The target is the SpoIVB peptidase of Intestinibacillus sp. NTUH-41-i26. The site considered here combines strands, a helix and several loops, and the binder is a nanobody.

Target sequence: MASDGEVHTGKAVILSNIDGDETKEYEIEILKLMPDARDGRDMLIRITDAGLLAKTGGIVQGMSGSPILQNGKIVGAVTHVLVNNPAEGYGILISNMLDEVLPNVTENAS

Starting nanobody: QVQLVETGGGLVQPGGSLRLSCTASGFTVSINVMTWYRQAPGKQRELVAVIIPLIDKTNYTDSVRGRFTISRDNTKNMVYLQMNSLKPEDTAVYYCNVLYDDSWGQGTQVTVSS

Computed backbone of the complex, before any changes:
Amino acid sequence: MASDGEVHTGKAVILSNIDGDETKEYEIEILKLMPDARDGRDMLIRITDAGLLAKTGGIVQGMSGSPILQNGKIVGAVTHVLVNNPAEGYGILISNMLDEVLPNVTENAS
Amino acid sequence: QVQLVETGGGLVQPGGSLRLSCTASGFTVSINVMTWYRQAPGKQRELVAVIIPLIDKTNYTDSVRGRFTISRDNTKNMVYLQMNSLKPEDTAVYYCNVLYDDSWGQGTQVTVSS
């Protein structure tokens, strides 16, 4: 069972100002969770917002690093778009974002 | 188009301070996760600081924690790195970026020399 505040598949939103000057929430679905991924592909997402799909076809440049929210909480950020399907892409979980964004500083000590 | 312009580098004595600035276009610093990296000659680029604006959360690599501060100015769409108590090992070219983007600016050289 997922605990309170745990990320799960299903409805979520991304926050972006790609549509004009106003920051808006765009509907997405988290299709799959892969929390042990190595390269910022912790979740597979799909754009479900009809307006965003009509305007852009999906995830576009400038949406990298856009927050993903679920149940009013930030759960991650957009990282990648699928080459063959811009309506789908990947996101990184916020827990891994804080750990993985600060990579291995001890590697450079030698 | 994503563009990042870093400024504010220079030559400074150990113990001194510098403030780096990053002007971003194609991204907004009010919501996107922003980072600072550095690269010393002959070394790999390393992450220095990150800011997650929506929750006002920052984090830093251990070697700079307590000395460097990442911040932002939403009005100017700019990100800053305040660097205090500088040490010779902080000498590097400093880059700002959005998290996981492959576009890099020219960077700004910081040299800390006794």

On the target, the helix carries Ile94, Met97 and Leu98, one loop runs from Gln61 to Ser64, and the tail includes Asp99 to Thr106. Numbering is sequential along each chain and follows no antibody scheme. All structures and binding effects are computed, not measured, and may be mistaken.

## Mutant 1: V33I

In the binder's CDR1, Val33 touches target Met97 and shares a backbone hydrogen bond with target Gly65. What does V33I do?

Result: Predicted binding is about the same, so valine stays. Ile33 still touches Met97, but the pose shifts and the backbone bond disappears. New contacts, including a hydrogen bond from binder Tyr100 to target Glu100, may compensate.

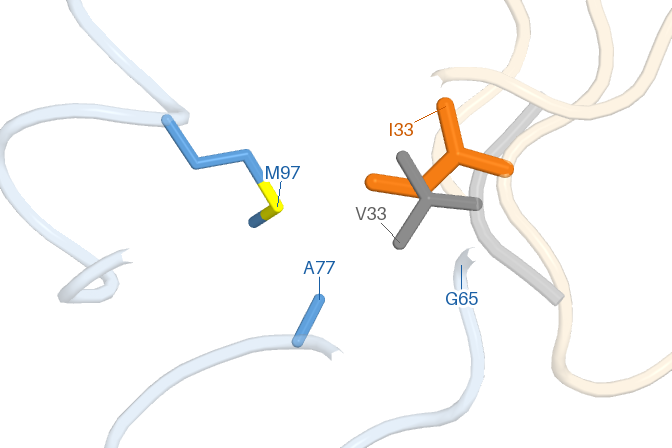
V33I, with the old side chain gray, the new one orange, and target Gly65, Ala77 and Met97 blue. Dashes in these pictures mark polar contacts in a single prediction; some don't hold up in repeat predictions, and the text doesn't count them.

## Mutant 2: I31Y

Ile31 in CDR1 lies against target Leu15, Ser16, Thr23 and Pro67. How does I31Y fare?

Result: The mutant is predicted to bind more weakly and is dropped. No reliable pose emerges, though the tyrosine ring may be too bulky for this patch.

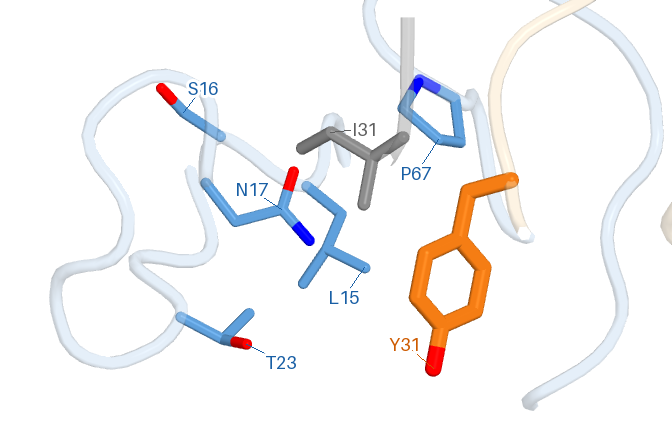
I31Y beside target Leu15, Ser16, Thr23 and Pro67.

## Mutant 3: I52G

Ile52 in CDR2 rests on Met97 and Leu98 of the target helix. What follows from I52G?

Result: A predicted loss, so isoleucine remains. The binder's placement becomes uncertain. Glycine presumably leaves the helix's nonpolar face uncovered and loosens CDR2.

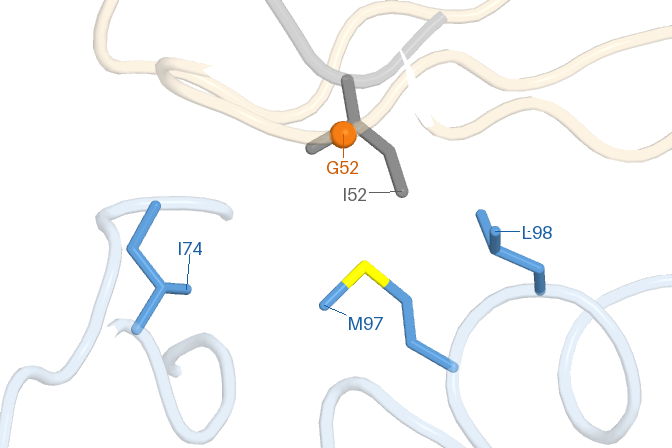
I52G with target Ile74, Met97 and Leu98.

## Mutant 4: Y100F

Tyr100 in CDR3 touches target Gly40 and Thr79. What happens when Y100F removes its hydroxyl?

Result: A predicted gain makes this the best design so far. Phe100 meets target Thr79, His80 and Val105, and its backbone hydrogen-bonds to target Ser64. Binder Asn59 and Arg65 also gain bonds to the target backbone. Without a hydroxyl to satisfy, the ring probably settles more easily.

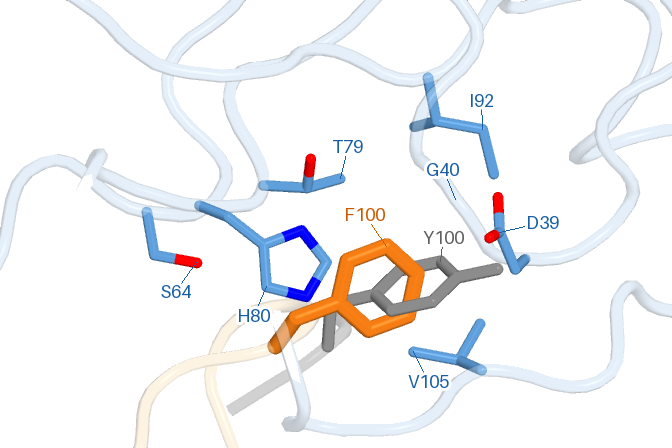
Y100F among target Gly40, Ser64, Thr79, His80 and Val105.

## Mutant 5: V98T

Val98 in CDR3 sits against target Ser64. How does V98T, which swaps a methyl for a hydroxyl, compare?

Result: It is predicted to bind more tightly and is carried forward. Thr98 keeps the contact and hydrogen-bonds to both the backbone and side chain of Ser64, while binder Leu99 and Asp101 gain bonds to the same loop. Threonine likely suits this polar spot while preserving valine's shape.

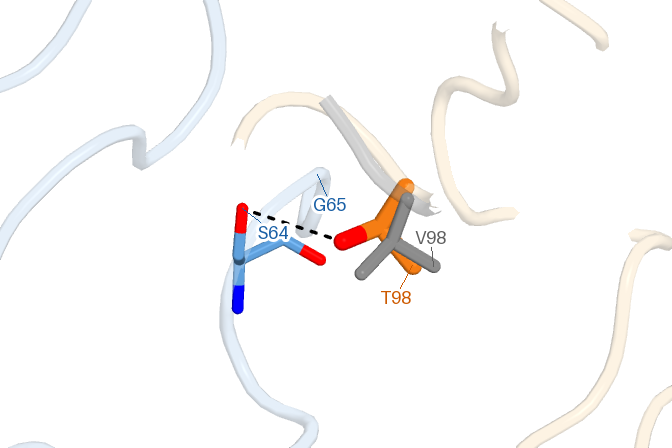
V98T beside target Ser64 and Gly65.

## Mutant 6: N59G

Asn59 in CDR2 hydrogen-bonds to the target backbone at Met97 and Asp99 and touches target Leu98 and Leu102. What is the effect of N59G?

Result: The predicted loss is large, and asparagine stays. Gly59 makes no lasting contact, and binder Arg65 and Phe100 also lose hydrogen bonds. The amide appears to anchor the binder at the end of the helix.

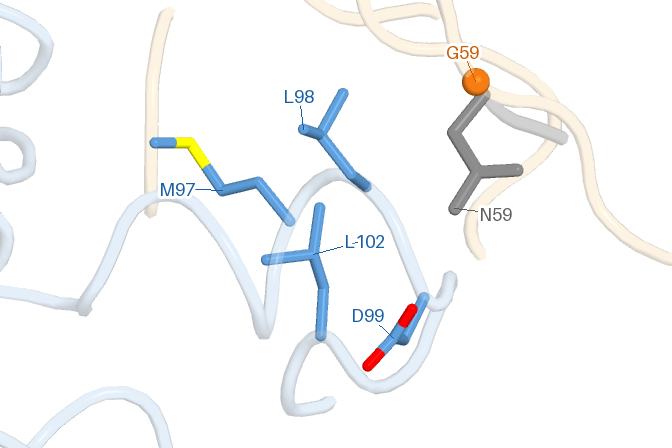
N59G with target Met97, Leu98, Asp99 and Leu102.

## Mutant 7: V50L

Val50 in CDR2 only grazes target Met97 and Leu102. What does V50L bring?

Result: Tighter binding is predicted, and the substitution is kept. Leu50 packs against both residues, although binder Leu99 loses its backbone bond to target Ser64. The longer side chain probably fills a hydrophobic gap.

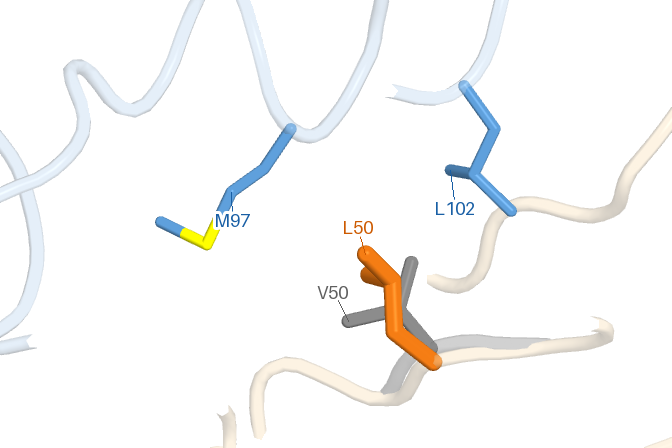
V50L beside target Met97 and Leu102.

## Mutant 8: F27I/N32Q/D101G

In CDR1, Phe27 brushes target Asn17, while Asn32 touches target Gly65 and bonds to the target backbone at Gly62 and Ser64. Asp101 in CDR3 also bonds to the Gly62 backbone. How does F27I/N32Q/D101G fare?

Result: This mutant is predicted to bind more tightly and becomes the best design so far. Ile27 touches target Gly62, Gln32 keeps asparagine's contacts, and the Gly101 backbone bonds to target Ser64. Binder Thr98 loses its bond to the Ser64 side chain. The fit around the loop may improve, but no single substitution can be credited.

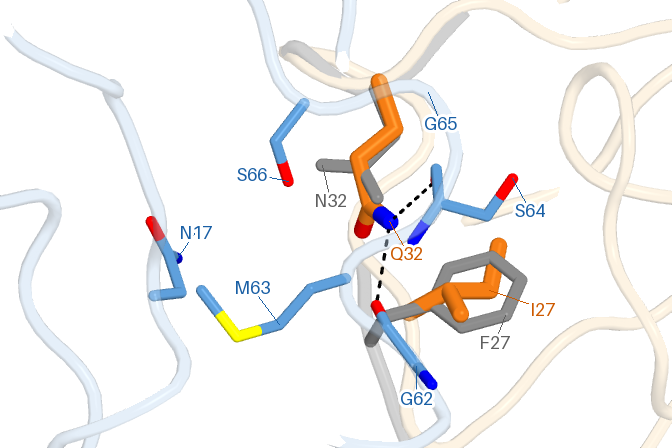
N32Q and F27I with target Asn17, Gly62, Ser64 and Gly65.

## Mutant 9: T28L

Thr28 in CDR1 hydrogen-bonds to target Asn17. Does T28L change the prediction?

Result: Predicted binding hardly moves, and threonine is retained. Leu28 leans on Asn17 instead, suggesting that the hydrogen bond is replaceable.

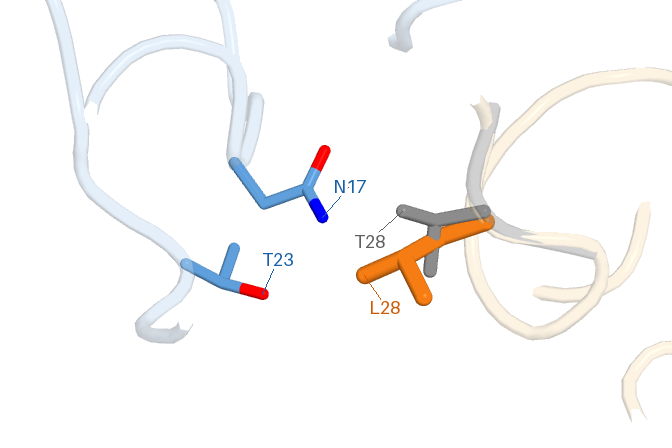
T28L near target Asn17 and Thr23.

## Mutant 10: T58I

Thr58 in CDR2 makes only glancing contact with target Leu98. What does T58I do?

Result: No clear change is predicted, so the substitution is not kept. Ile58 also scarcely reaches Leu98, so this position probably contributes little.

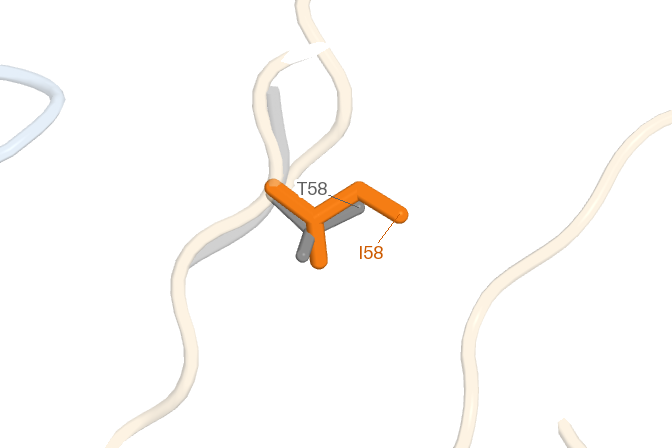
T58I, with no target residue close enough to be drawn.

## Mutant 11: G101N

Gly101 in CDR3 bonds to target Ser64 through its backbone. What happens when G101N adds a side chain?

Result: Weaker binding is predicted, and glycine stays. Asn101 bonds to target Gln61 instead of Ser64. Glycine may allow a backbone shape or close approach that a side chain hinders.

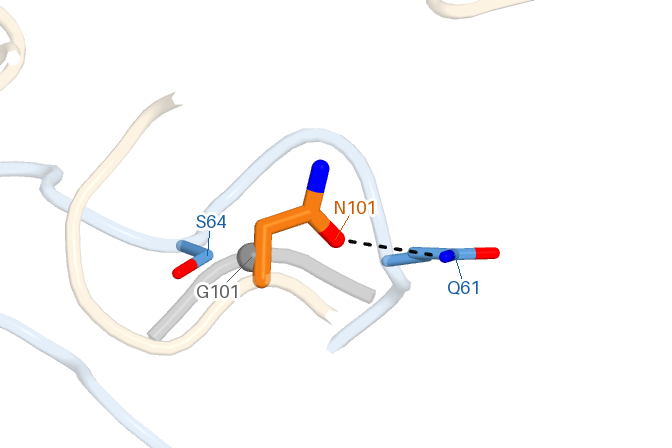
G101N with target Gln61 and Ser64.

## Mutant 12: L54P

Leu54 in CDR2 lies against target Leu15 and Pro67. How does L54P compare?

Result: The mutant is set aside as a predicted loss. Pro54 has no consistent contact with the target. Proline likely lacks the reach to cover this nonpolar patch and may also distort CDR2.

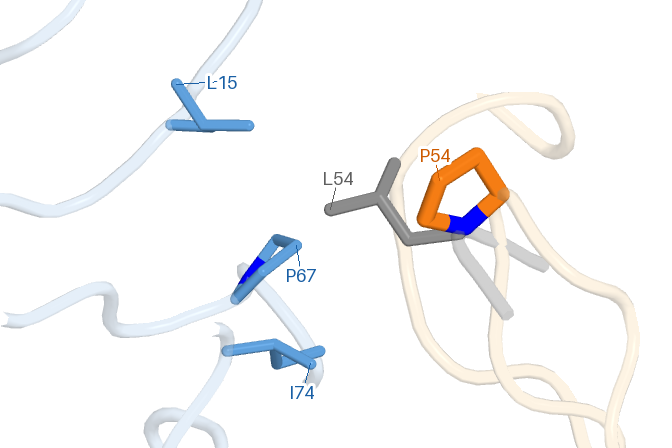
L54P near target Leu15, Pro67 and Ile74.

## Mutant 13: L99D

Leu99 in CDR3 touches target Ile92 and Met97, and in the best design so far its backbone again bonds to target Ser64. What follows from L99D?

Result: It is predicted to bind more weakly, so leucine remains. Asp99 loses those contacts and only skims target Ser64, Thr79 and His80. A short, charged side chain is probably costly to bury on this hydrophobic surface.

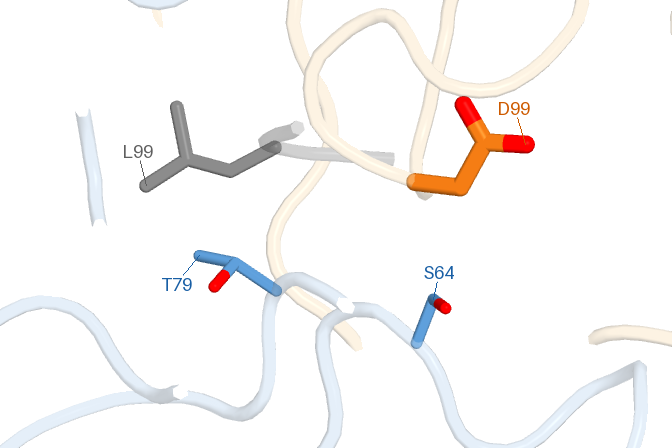
L99D with target Ser64 and Thr79, the old binder laid onto the new pose.

## Mutant 14: I27E/I55T/T98S

Binder Ile27 touches target Gly62, Ile55 in CDR2 touches target Met1 and Ile94, and binder Thr98 both packs against target Ser64 and bonds to its backbone. What does I27E/I55T/T98S do?

Result: Together they give a predicted loss, and none is kept. Glu27 merely brushes target Asn17, and Thr55 grazes target Met1 and Ile74. Ser98 keeps the hydrogen bond but not the packing. Reduced packing is a plausible cause, though the individual effects cannot be separated.

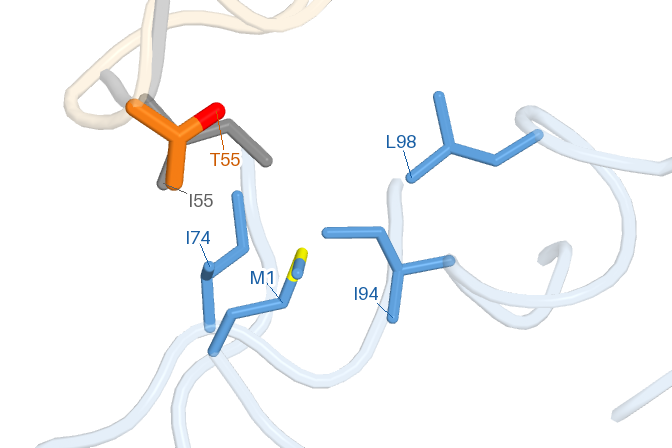
I55T with target Met1, Ile74, Ile94 and Leu98.

## Mutant 15: L99Y

Binder Leu99 rests on target Ile92 and Met97, with its backbone bonded to target Ser64. How does the aromatic substitution L99Y fare?

Result: Binding is predicted to weaken, and leucine stays. Tyr99 keeps the same contacts, so these do not explain the outcome. The larger ring may disturb its surroundings, since binder Leu47 and Phe100 lose contacts with the target's tail.

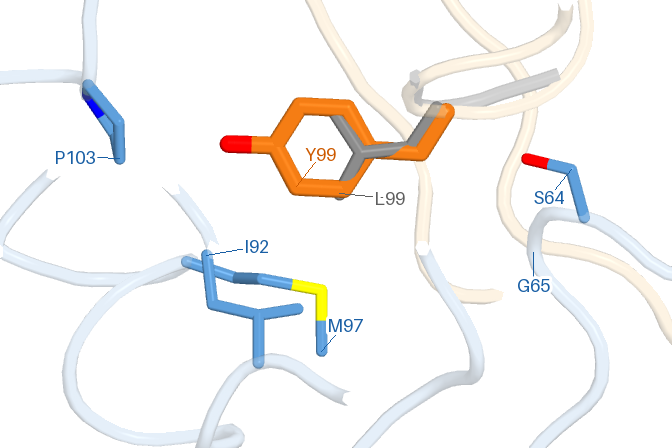
L99Y among target Ser64, Ile92, Met97 and Pro103.

## Mutant 16: L50V/I55S/N59W

In CDR2, Leu50 touches target Met97, and Ile55 touches target Met1 and Ile94. Binder Asn59 bonds to the target backbone at Met97 and Asp99 and contacts target Leu98 and Leu102. What is the effect of L50V/I55S/N59W?

Result: The mutant is predicted to bind much more weakly and is dropped. It cannot be placed reliably on the target. Losing the Asn59 amide and shortening Leu50 would fit mutants 6 and 7, but each substitution's share is unknown.

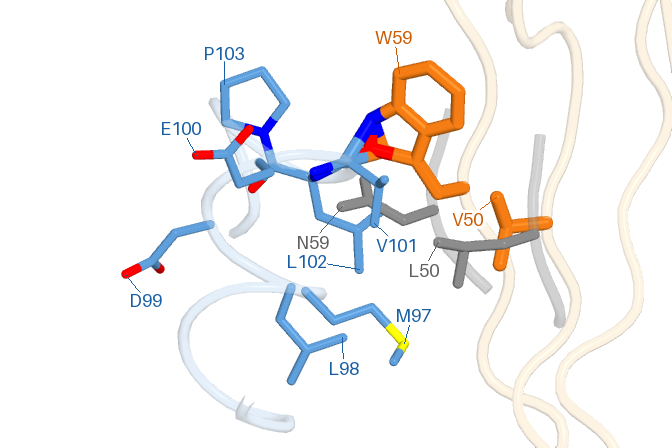
N59W and L50V with target Met97, Leu98, Asp99 and Leu102.

## The final design

The best design overall is mutant 8, which carries F27I/N32Q/V50L/V98T/Y100F/D101G. It is predicted to bind much more tightly than the starting nanobody, and its interface is modelled with confidence.

Final sequence: QVQLVETGGGLVQPGGSLRLSCTASGITVSIQVMTWYRQAPGKQRELVALIIPLIDKTNYTDSVRGRFTISRDNTKNMVYLQMNSLKPEDTAVYYCNTLFGDSWGQGTQVTVSS

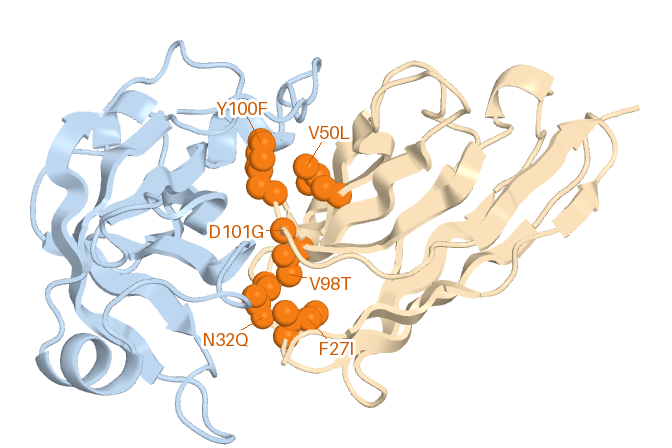
The final complex, with the target pale blue, the binder pale orange and the substituted side chains as orange spheres.

## What this target wants

On and around the target helix, the predictions favor aliphatic side chains: binder Leu50, Ile52 and Leu99 all meet target Met97. Binder Ile31 and Leu54 cover target Leu15 and Pro67, and phenylalanine is preferred to tyrosine at binder position 100.

They also favor hydrogen bonds to the target backbone, from binder Asn59 at the helix end and binder Thr98 at target Ser64. Glycine suits binder position 101 better than asparagine, while binder Ile27 and Gln32 are supported only as part of a group. The substitutions tried at binder positions 28, 33 and 58 make little predicted difference.

In the binder, the predictions argue against tyrosine at 31 or 99, aspartate at 99, glycine at 52, proline at 54 and, above all, giving up Asn59.